Side-chain replacements in a minibinder against a DUF7674 family protein

The target is a DUF7674 family protein from Lactococcus taiwanensis.

Target sequence: MINYDNANYVLINKFPKMREIYLEDEDYYEDLPYLFYESEFTPYIMKLIDTNSITQLKEVFEFIEKLLEMGDERLRTLVGVSVVESLFFENKFMENFEELSKLMGKHTLMEFHQCTDFKNRIENEQKK

Starting minibinder: MYFDLRELDKKVKKIKDKEIRKALRKLLELAAKLDFFRVDDDEFSELKEEFKEVLQEIKDVAKKKGLKKVVIFNPRIEEILKILK

Computed backbone of the complex, before any changes:
């Protein structure tokens, strides 16, 4: 069962490095999935990009796609905000987007499209 | 302007006072929710009010413990407060 209430559990069961981080300070991230995903999972993804770890990146994007496809609405919002939007504003991630997008499923690509739409609206409002 | 949640999280993890640390990590969770554009108007209003409540809790705890330098001198927290006007 994959939902918002078990989002941290699902993440740490899938990725041993995330489990290591979570258990260093066992109570710190309890019930704080936005903080955990934003502050620990997204930087983990950026490190994989820095090291060109393609096999692990494929595993990450398969996981993200599964959360977006099979998760409840609150979990999809969490992933869209703390992972997808966070990555969208990482210059190094977006510089590699063409190549990285080949590892993404359709739900993940749709989330990145929404980020582009939002950025365009904000830029238009600032020009006024 | 993007909130540097990751740097604040590192600092909050190091805080020894458990009551202050607990309140601040709740504040960081709310800040993470508010920093992104996908929150609808009703959710935004609720989060804004919850953020103000947690911030007041931090101020009350700091006053009770005699801490004049409330955690609030972080520029990123002040930027969030501007958004919440």
């Amino acid at each position: 069962m994959i939902n918002y209430d078990n989002a941290n559990y699902v993440l740490i069961n899938k990725f041993p490095k995330m489990r290591e981080i979570y258990l260093e300070d066992e109570d710190y991230y309890e019930d704080l999935p936005y903080l955990f995903y934003e502050s620990e999972f997204t930087p983990y993804i950026m490190k994989l990009i820095d090291t060109n770890s393609i096999t692990q990146l494929k595993e990450v994007f398969e996981f993200i796609e599964k959360l977006l496809e099979m998760g409840d609405e609150r979990l999809r919002t969490l992933v869209g905000v703390s992972v997808v939007e966070s990555l969208f504003f990482e210059n190094k991630f977006m510089e590699n987007f063409e190549e990285l997008s080949k590892l993404m499923g359709k739900h993940t690509l749709m989330e990145f499209h929404q980020c582009t739409d939002f950025k365009n609206r904000i830029e238009n409002e600032q020009k006024k | 302007m993007y909130f540097d949640l990751r740097e604040l999280d590192k600092k909050v993890k190091k805080i020894k006072d458990k009551e202050i640390r607990k309140a601040l990590r709740k504040l960081l969770e709310l800040a993470a929710k508010l920093d992104f554009f996908r929150v609808d108007d009703d959710e935004f209003s609720e989060l804004k009010e919850e953020f103000k409540e947690v911030l007041q809790e931090i101020k009350d705890v700091a006053k009770k413990k005699g801490l004049k330098k409330v955690v609030i001198f972080n520029p990123r927290i002040e930027e969030i407060l501007k958004i919440l006007k």

Every structure and effect described here is computed, not measured.

1. The first mutant is E29→K/K33→L, made on the starting design, our initial template. Binder E29 lies against target L32 and Y34 and hydrogen-bonds to the backbone of Y34 and L35, while binder K33 rests on Y34. Computationally, the mutant binds much less favorably than the template, and no reliable pose emerges. Lysine cannot accept hydrogen bonds as glutamate does, which may matter, though K33→L could contribute.

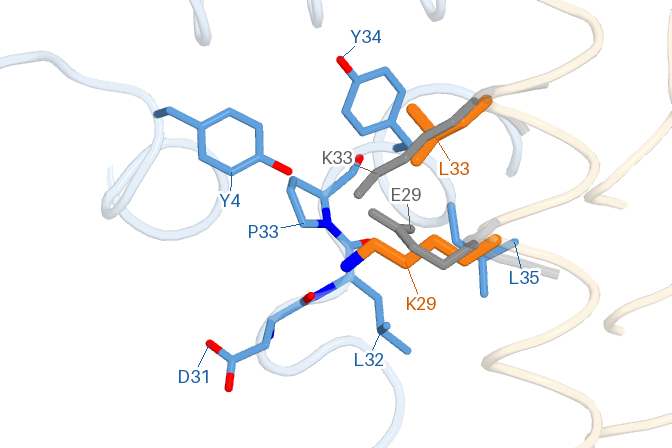
E29→K/K33→L overlaid on the earlier pose near target L32, Y34 and L35, with old side chains gray, new ones orange and target residues blue. These views use one predicted model apiece and draw its polar contacts as dashes; the text goes by what most predictions agree on, which may be fewer bonds.

2. L28→F/E29→M changes neighbors in helix 2: L28, which touches target L35, and E29 again. With these replacements, the binder is predicted to hold the target far more weakly. Its placement is uncertain. Methionine has roughly glutamate's length but no carboxylate, and phenylalanine may crowd target L35.

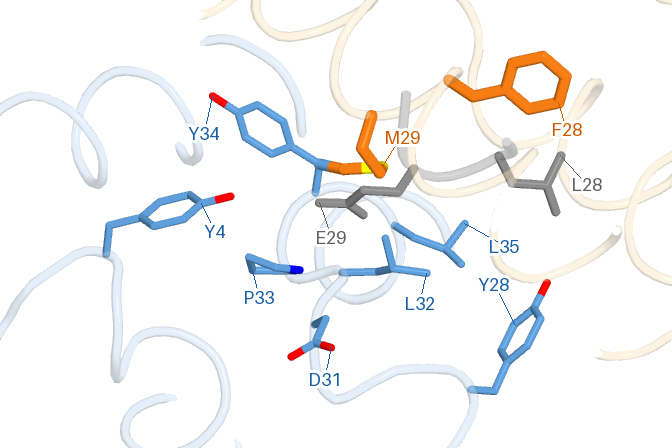
L28→F/E29→M near target L32, Y34 and L35.

3. In L5→I/V12→P/F36→L, the original L5 contacts target L35 and E38, V12 contacts target Y28, and F36 grazes target E85. The combination likely makes a much looser binder, with no dependable pose. Proline is the natural suspect, since it lacks the backbone NH that helix 1 would use, but it is not tested alone.

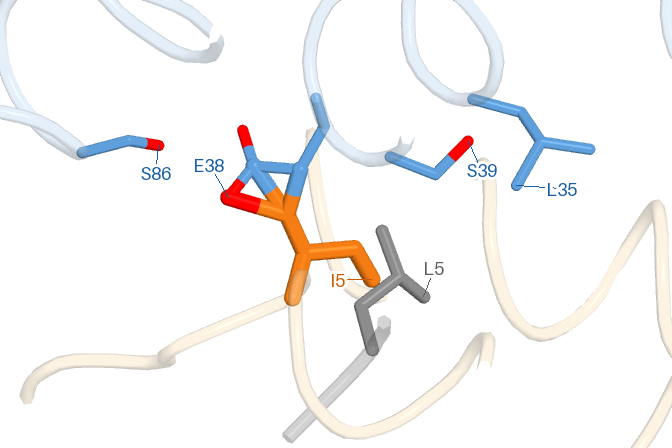
L5→I beside target L35, E38 and S39.

4. K13→M/R21→I/F37→Y alters both helices and a loop. Binder K13 and R21 lean on target Y28 and form salt bridges to E40 and D25 respectively, while binder F37 sits against E85 and F118. In silico, affinity drops steeply, and the complex is not modelled with confidence. Neutral side chains cannot keep those salt bridges, a plausible cost on such an acidic surface.

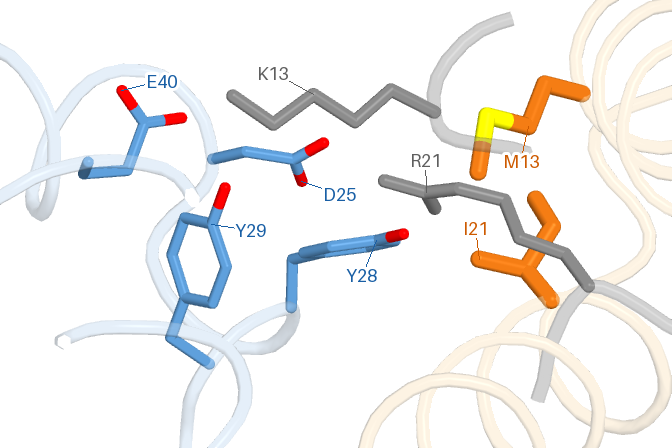
K13→M/R21→I superimposed on the earlier pose, with target D25, Y28 and E40.

5. K33→Q/F36→M replaces the lysine on target Y34 and the phenylalanine that only brushes target E85. This mutant computes as binding more favorably, and it becomes the template. Q33 stays on Y34, and M36 finds target V81. Binder E29 also picks up target P33, while A32 slips off Y34. A flexible methionine may reach the hydrophobic valine more easily than a rigid ring does, although either replacement could be responsible.

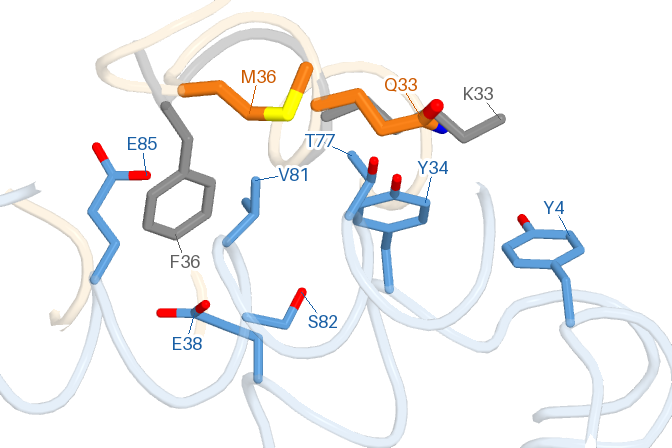
K33→Q/F36→M with target Y34, V81 and E85.

6. Next is R25→Y/V39→I. Binder R25 hydrogen-bonds to the backbone of target D27 and Y28, pairs with D27's charge and lies along Y28 and L32. Binder V39 has no consistent partner. Edited this way, the binder is expected to bind much less strongly, and it has no well-defined pose. Tyrosine probably cannot reproduce arginine's reach and hydrogen bonding to backbone carbonyls.

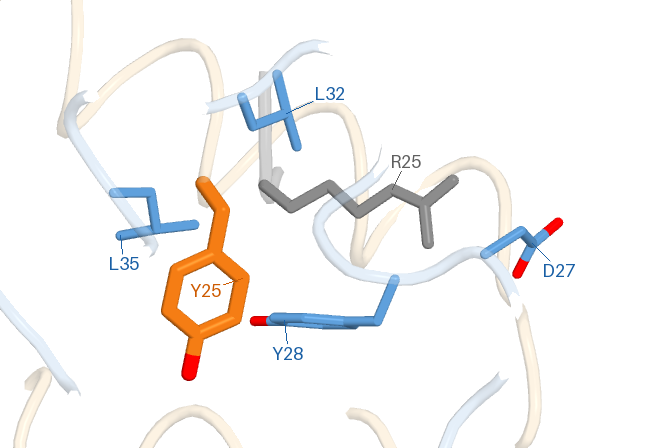
R25→Y placed on the earlier pose near target D27, Y28 and L32.

7. L5→D/D9→N acts on helix 1. Binder L5 covers target L35 and E38. Binder D9 hydrogen-bonds to target Y28 and Y29 and touches L35 and S39, close to the like-charged E40. The pair likely loosens binding greatly. D5 makes no lasting contact, N9 keeps the bonds to the tyrosines, and binder K13 loses target Y29. Putting an acid where leucine met target E38 seems to outweigh any relief from neutralizing D9.

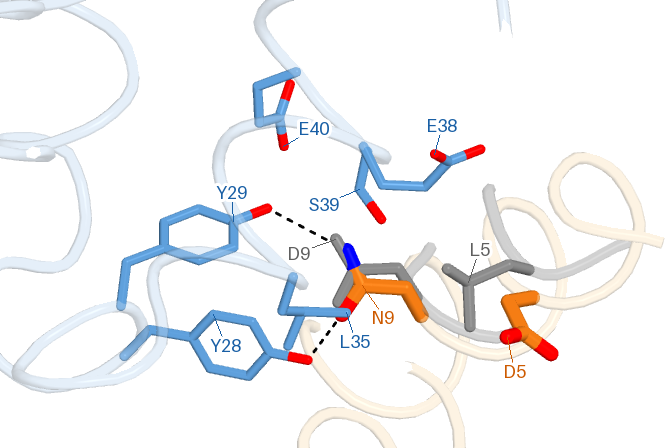
L5→D/D9→N facing target Y28, Y29, L35 and E38.

8. R6→Y/K13→R/R25→I changes basic residues. Binder R6 touches target P43, hydrogen-bonds to S86 and forms a salt bridge with E90, K13 pairs with target E40, and R25 grips the target backbone at D27 and Y28. Modelled affinity falls far below the template's, without a trustworthy pose. Losing R25 is a feature shared with mutant 6, but the other replacements cloud the comparison.

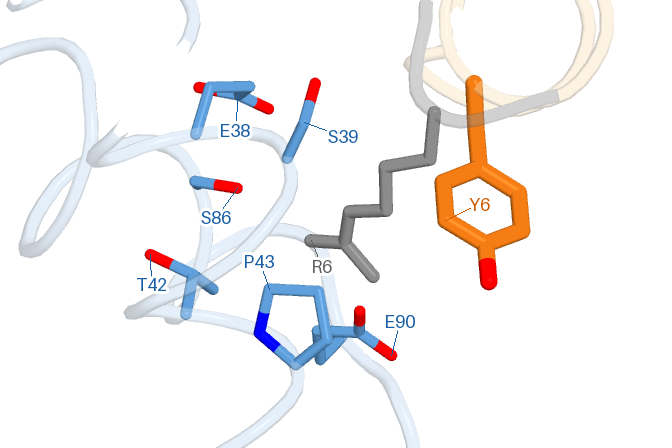
R6→Y overlaid on the earlier pose near target P43, S86 and E90.

9. In Y2→H/A32→L/V39→I, binder Y2 starts against target E38, S86 and F89, A32 hardly reaches target Y34 and V81, and V39 has no regular contact. Computationally, the mutant binds more favorably, so all three replacements enter the template. H2 adds a hydrogen bond to target E38 and contact with V81. Binder L32 meets target Y34, L35 and E38, although binder L5 loses its hold on the latter two. Leucine plausibly fills space that alanine left empty, while histidine offers the acid a polar partner. I39 still makes no steady contact, and its presence here suggests that R25→Y was the main problem in mutant 6.

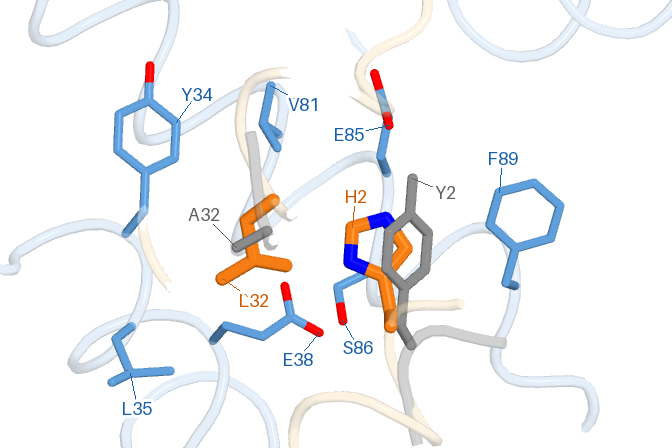
Y2→H/A32→L among target Y34, L35, E38 and F89.

10. R25→Y/E29→D changes the helix 2 residues that hydrogen-bond to the target backbone, R25 at D27 and Y28, and E29 at Y34 and L35. The edited binder is predicted to bind far less strongly. D29 keeps its backbone bonds but loses target P33. Y25 touches target Y28 and L35 without arginine's hydrogen bonds, and binder D9 stops bonding to Y28. Packing alone appears a poor substitute at position 25, though the shorter acid may cost something too.

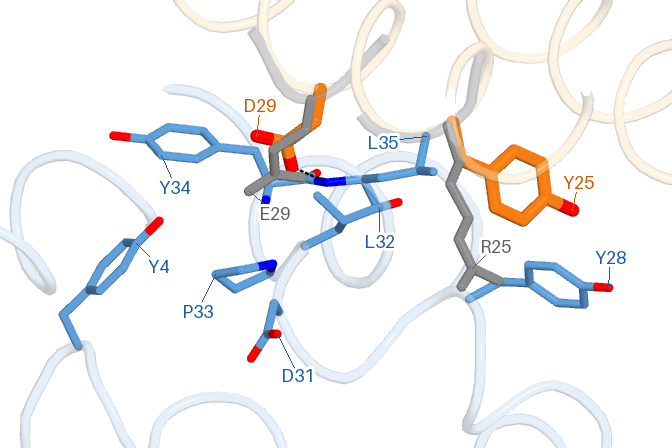
R25→Y/E29→D beside target Y28, P33, Y34 and L35.

11. R6→E/K13→E/R21→I replaces the binder's salt-bridge partners for target E38 and E90 (R6), E40 (K13) and D25 (R21). This likely gives a far looser binder, and no convincing pose is found. The glutamates would face an already negative surface, so repulsion is a reasonable explanation.

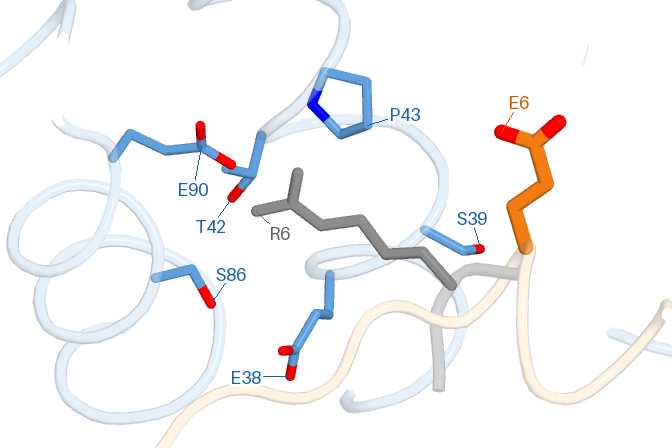
R6→E near target E38, S86 and E90.

12. With R21→V/F37→L, the residues replaced are the arginine on target D25 and Y28 and the phenylalanine now nestled among target E85, F89, C115 and F118. In silico, affinity declines sharply, and the binder's position is unresolved. Valine cannot make the salt bridge, and leucine offers less surface to the aromatic patch. Either loss could account for it.

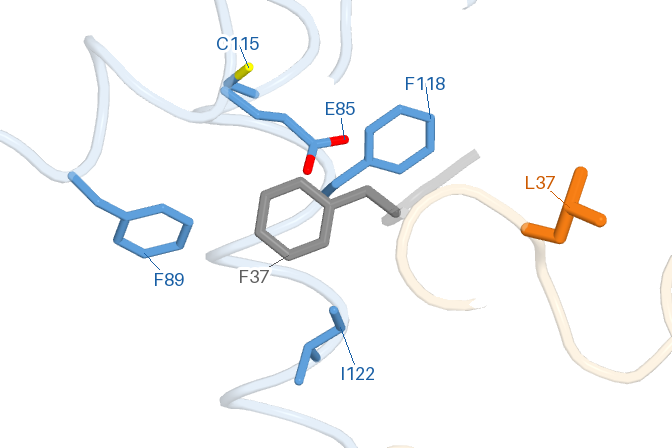
F37→L set onto the earlier pose, with target E85, F89, C115 and F118.

13. V12→M/F37→Y enlarges the valine on target Y28 and adds a hydroxyl to that same phenylalanine, whose backbone also hydrogen-bonds to target E85. The mutant computes as binding much less favorably. M12 only skims Y28, and Y37 retains just target F118. The hydroxyl may be hard to accommodate in this largely nonpolar site, and the longer methionine brings no extra packing.

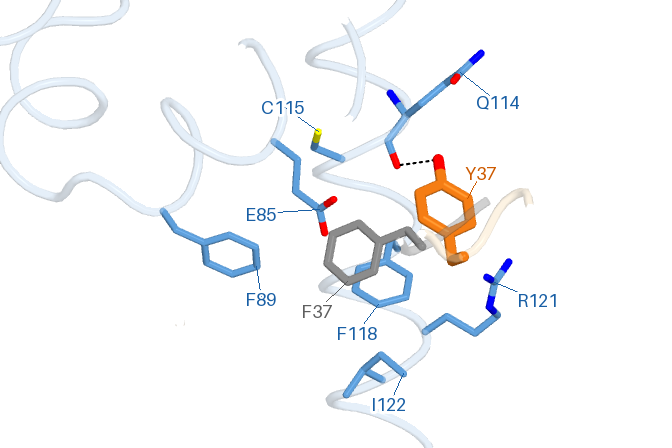
F37→Y near target E85, F89, C115 and F118.

14. R6→W/R38→Y replaces two arginines. Binder R6 engages target E38, P43, S86 and E90, and binder R38 forms a salt bridge with target E111. With these replacements, the binder is predicted to bind more strongly, and it becomes the template. Binder Y38 lies against target Q114, F118 and R121 and hydrogen-bonds to the F118 backbone, while binder F37 gains target F88. W6 merely grazes target S39, so its contacts do not explain the gain. The extended aromatic packing is the likelier source, and R6's salt bridges appear dispensable in this setting.

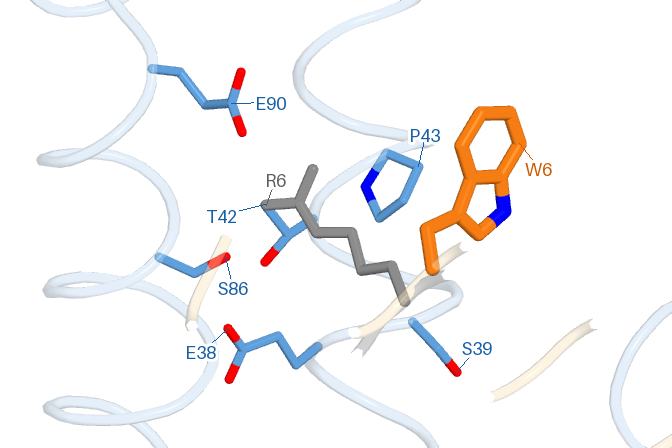
R6→W near target E38, S39 and E90.

15. K13→E/R21→K reverses the charge paired with target E40 and shortens the side chain paired with target D25. Both original residues also touch target Y28. The result is likely a much looser binder, with no settled pose. Since K21 stays positive, repulsion between binder E13 and target E40 is the simpler reading, although lysine may not fully stand in for arginine.

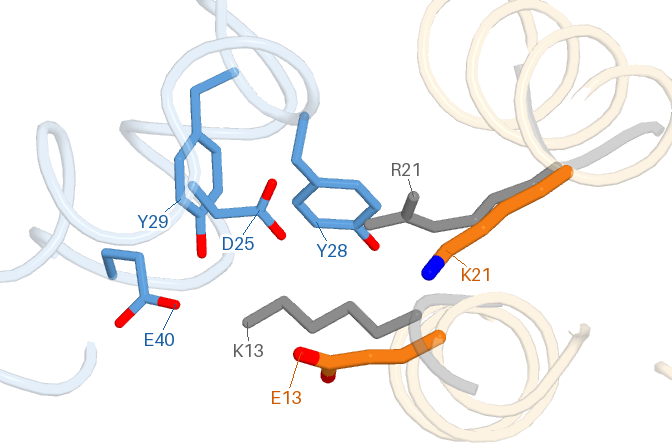
K13→E/R21→K with target D25, Y28, Y29 and E40.

16. D9→P/V12→L/R21→T changes residues surrounding target Y28. Binder D9 also hydrogen-bonds to target Y29 and S39, and R21 pairs with target D25. Computed affinity falls a long way, and no pose can be relied on. Proline probably distorts helix 1 as well as removing the carboxylate, so little can be concluded about the other replacements.

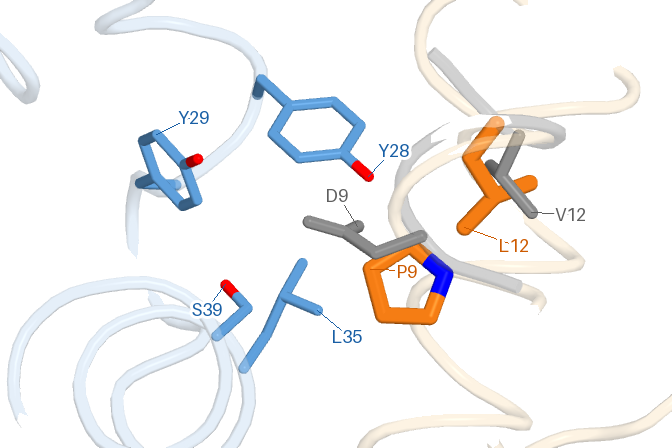
D9→P/V12→L near target Y28, Y29 and S39.

17. D9→T/E29→S swaps two acids for small hydroxyl side chains. Binder D9 bonds to target Y28, Y29 and S39, and E29 to the backbone of target Y34 and L35. Computationally, binding is far less favorable than the template's. T9 only touches target L35 and S39, and S29 only target L32. Binder R25 gains a bond to the target E30 backbone, but binder Y38 loses its bond to F118. The new side chains seem too short to sustain the original hydrogen bonds.

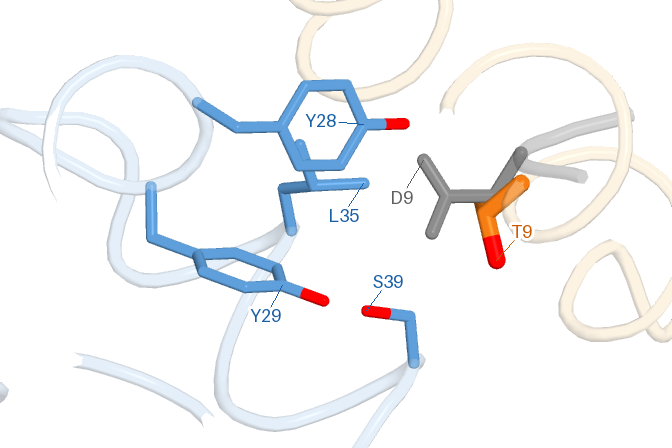
D9→T with target Y28, Y29, L35 and S39.

18. In K26→L/E29→V/Y38→F, binder K26 scarcely meets target L32, E29 holds the target backbone at Y34 and L35, and Y38 packs against and bonds to target F118. So edited, the binder is expected to bind much more weakly, and its pose is undetermined. Valine cannot take over E29's hydrogen bonds, and the lost tyrosine hydroxyl may add to the cost.

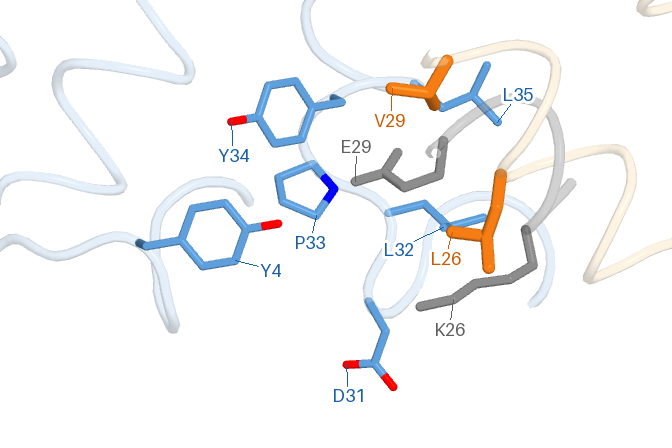
K26→L/E29→V near target L32, P33 and Y34.

19. F37→W/Y38→M changes the binder's aromatic pair. F37 contacts target E85, F88, F89, C115 and F118, and Y38 contacts target Q114, F118 and R121. The replacements likely make a looser binder, though the drop is less severe than the earlier ones. W37 keeps phenylalanine's contacts and adds target K119, whereas M38 retains only F118 and makes no hydrogen bond to it. That points to position 38 as the probable cost.

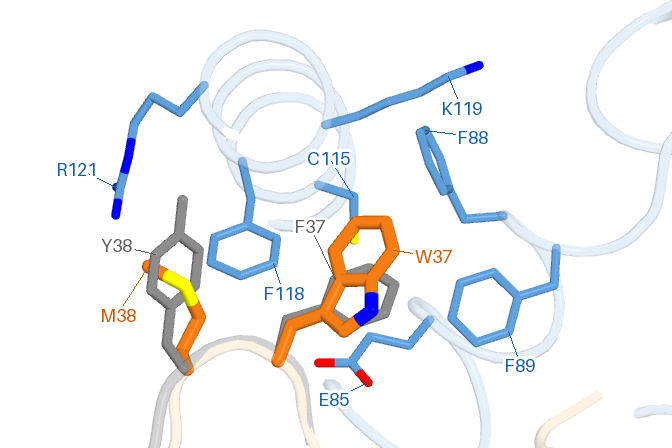
F37→W/Y38→M among target F88, F89, F118 and R121.

The best design overall is mutant 14, which carries Y2→H/R6→W/A32→L/K33→Q/F36→M/R38→Y/V39→I. Its interface is modelled with confidence, and it is predicted to bind far better than the starting design.

Final minibinder: MHFDLWELDKKVKKIKDKEIRKALRKLLELALQLDMFYIDDDEFSELKEEFKEVLQEIKDVAKKKGLKKVVIFNPRIEEILKILK

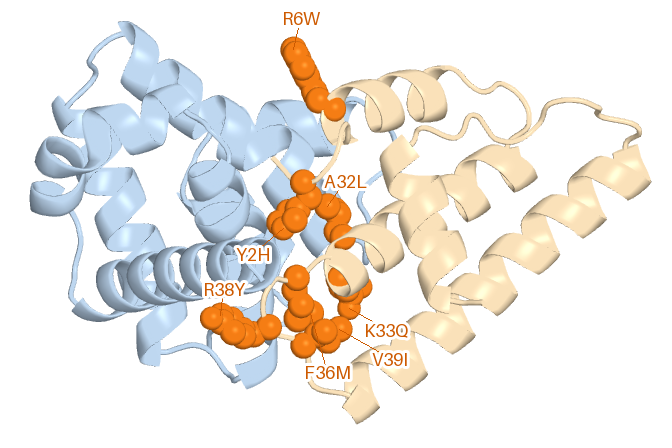
The final complex, with the target pale blue, the binder pale orange and side chains that differ from the start as orange spheres.

For this target, the predictions favor a conserved polar core with added packing beside it, bearing in mind that no replacement was tested alone. Around target Y28, they favor binder D9 for hydrogen bonds, a compact V12, and positive K13 and R21 opposite target E40 and D25. Binder R25 and E29 supply long, oppositely charged side chains that bond to the target backbone at D27/Y28 and Y34/L35.

Nearby, the favored choices are leucines at binder positions 5, 28 and 32 over the target's Y34, L35 and E38 surface, histidine at 2 toward target E38, and methionine at 36 toward target V81. The patch around target F88, F89 and F118 appears to suit aromatic rings, best supplied here by binder F37 and Y38. Binder positions 6, 33 and 39 tolerate change in the combinations carried forward.

The predictions disfavor prolines in helix 1, acids at binder positions 5 or 13, and shortening or neutralizing the polar core. Designs with tyrosine or leucine at binder position 37, or without the new tyrosine at 38, also fare worse than their templates.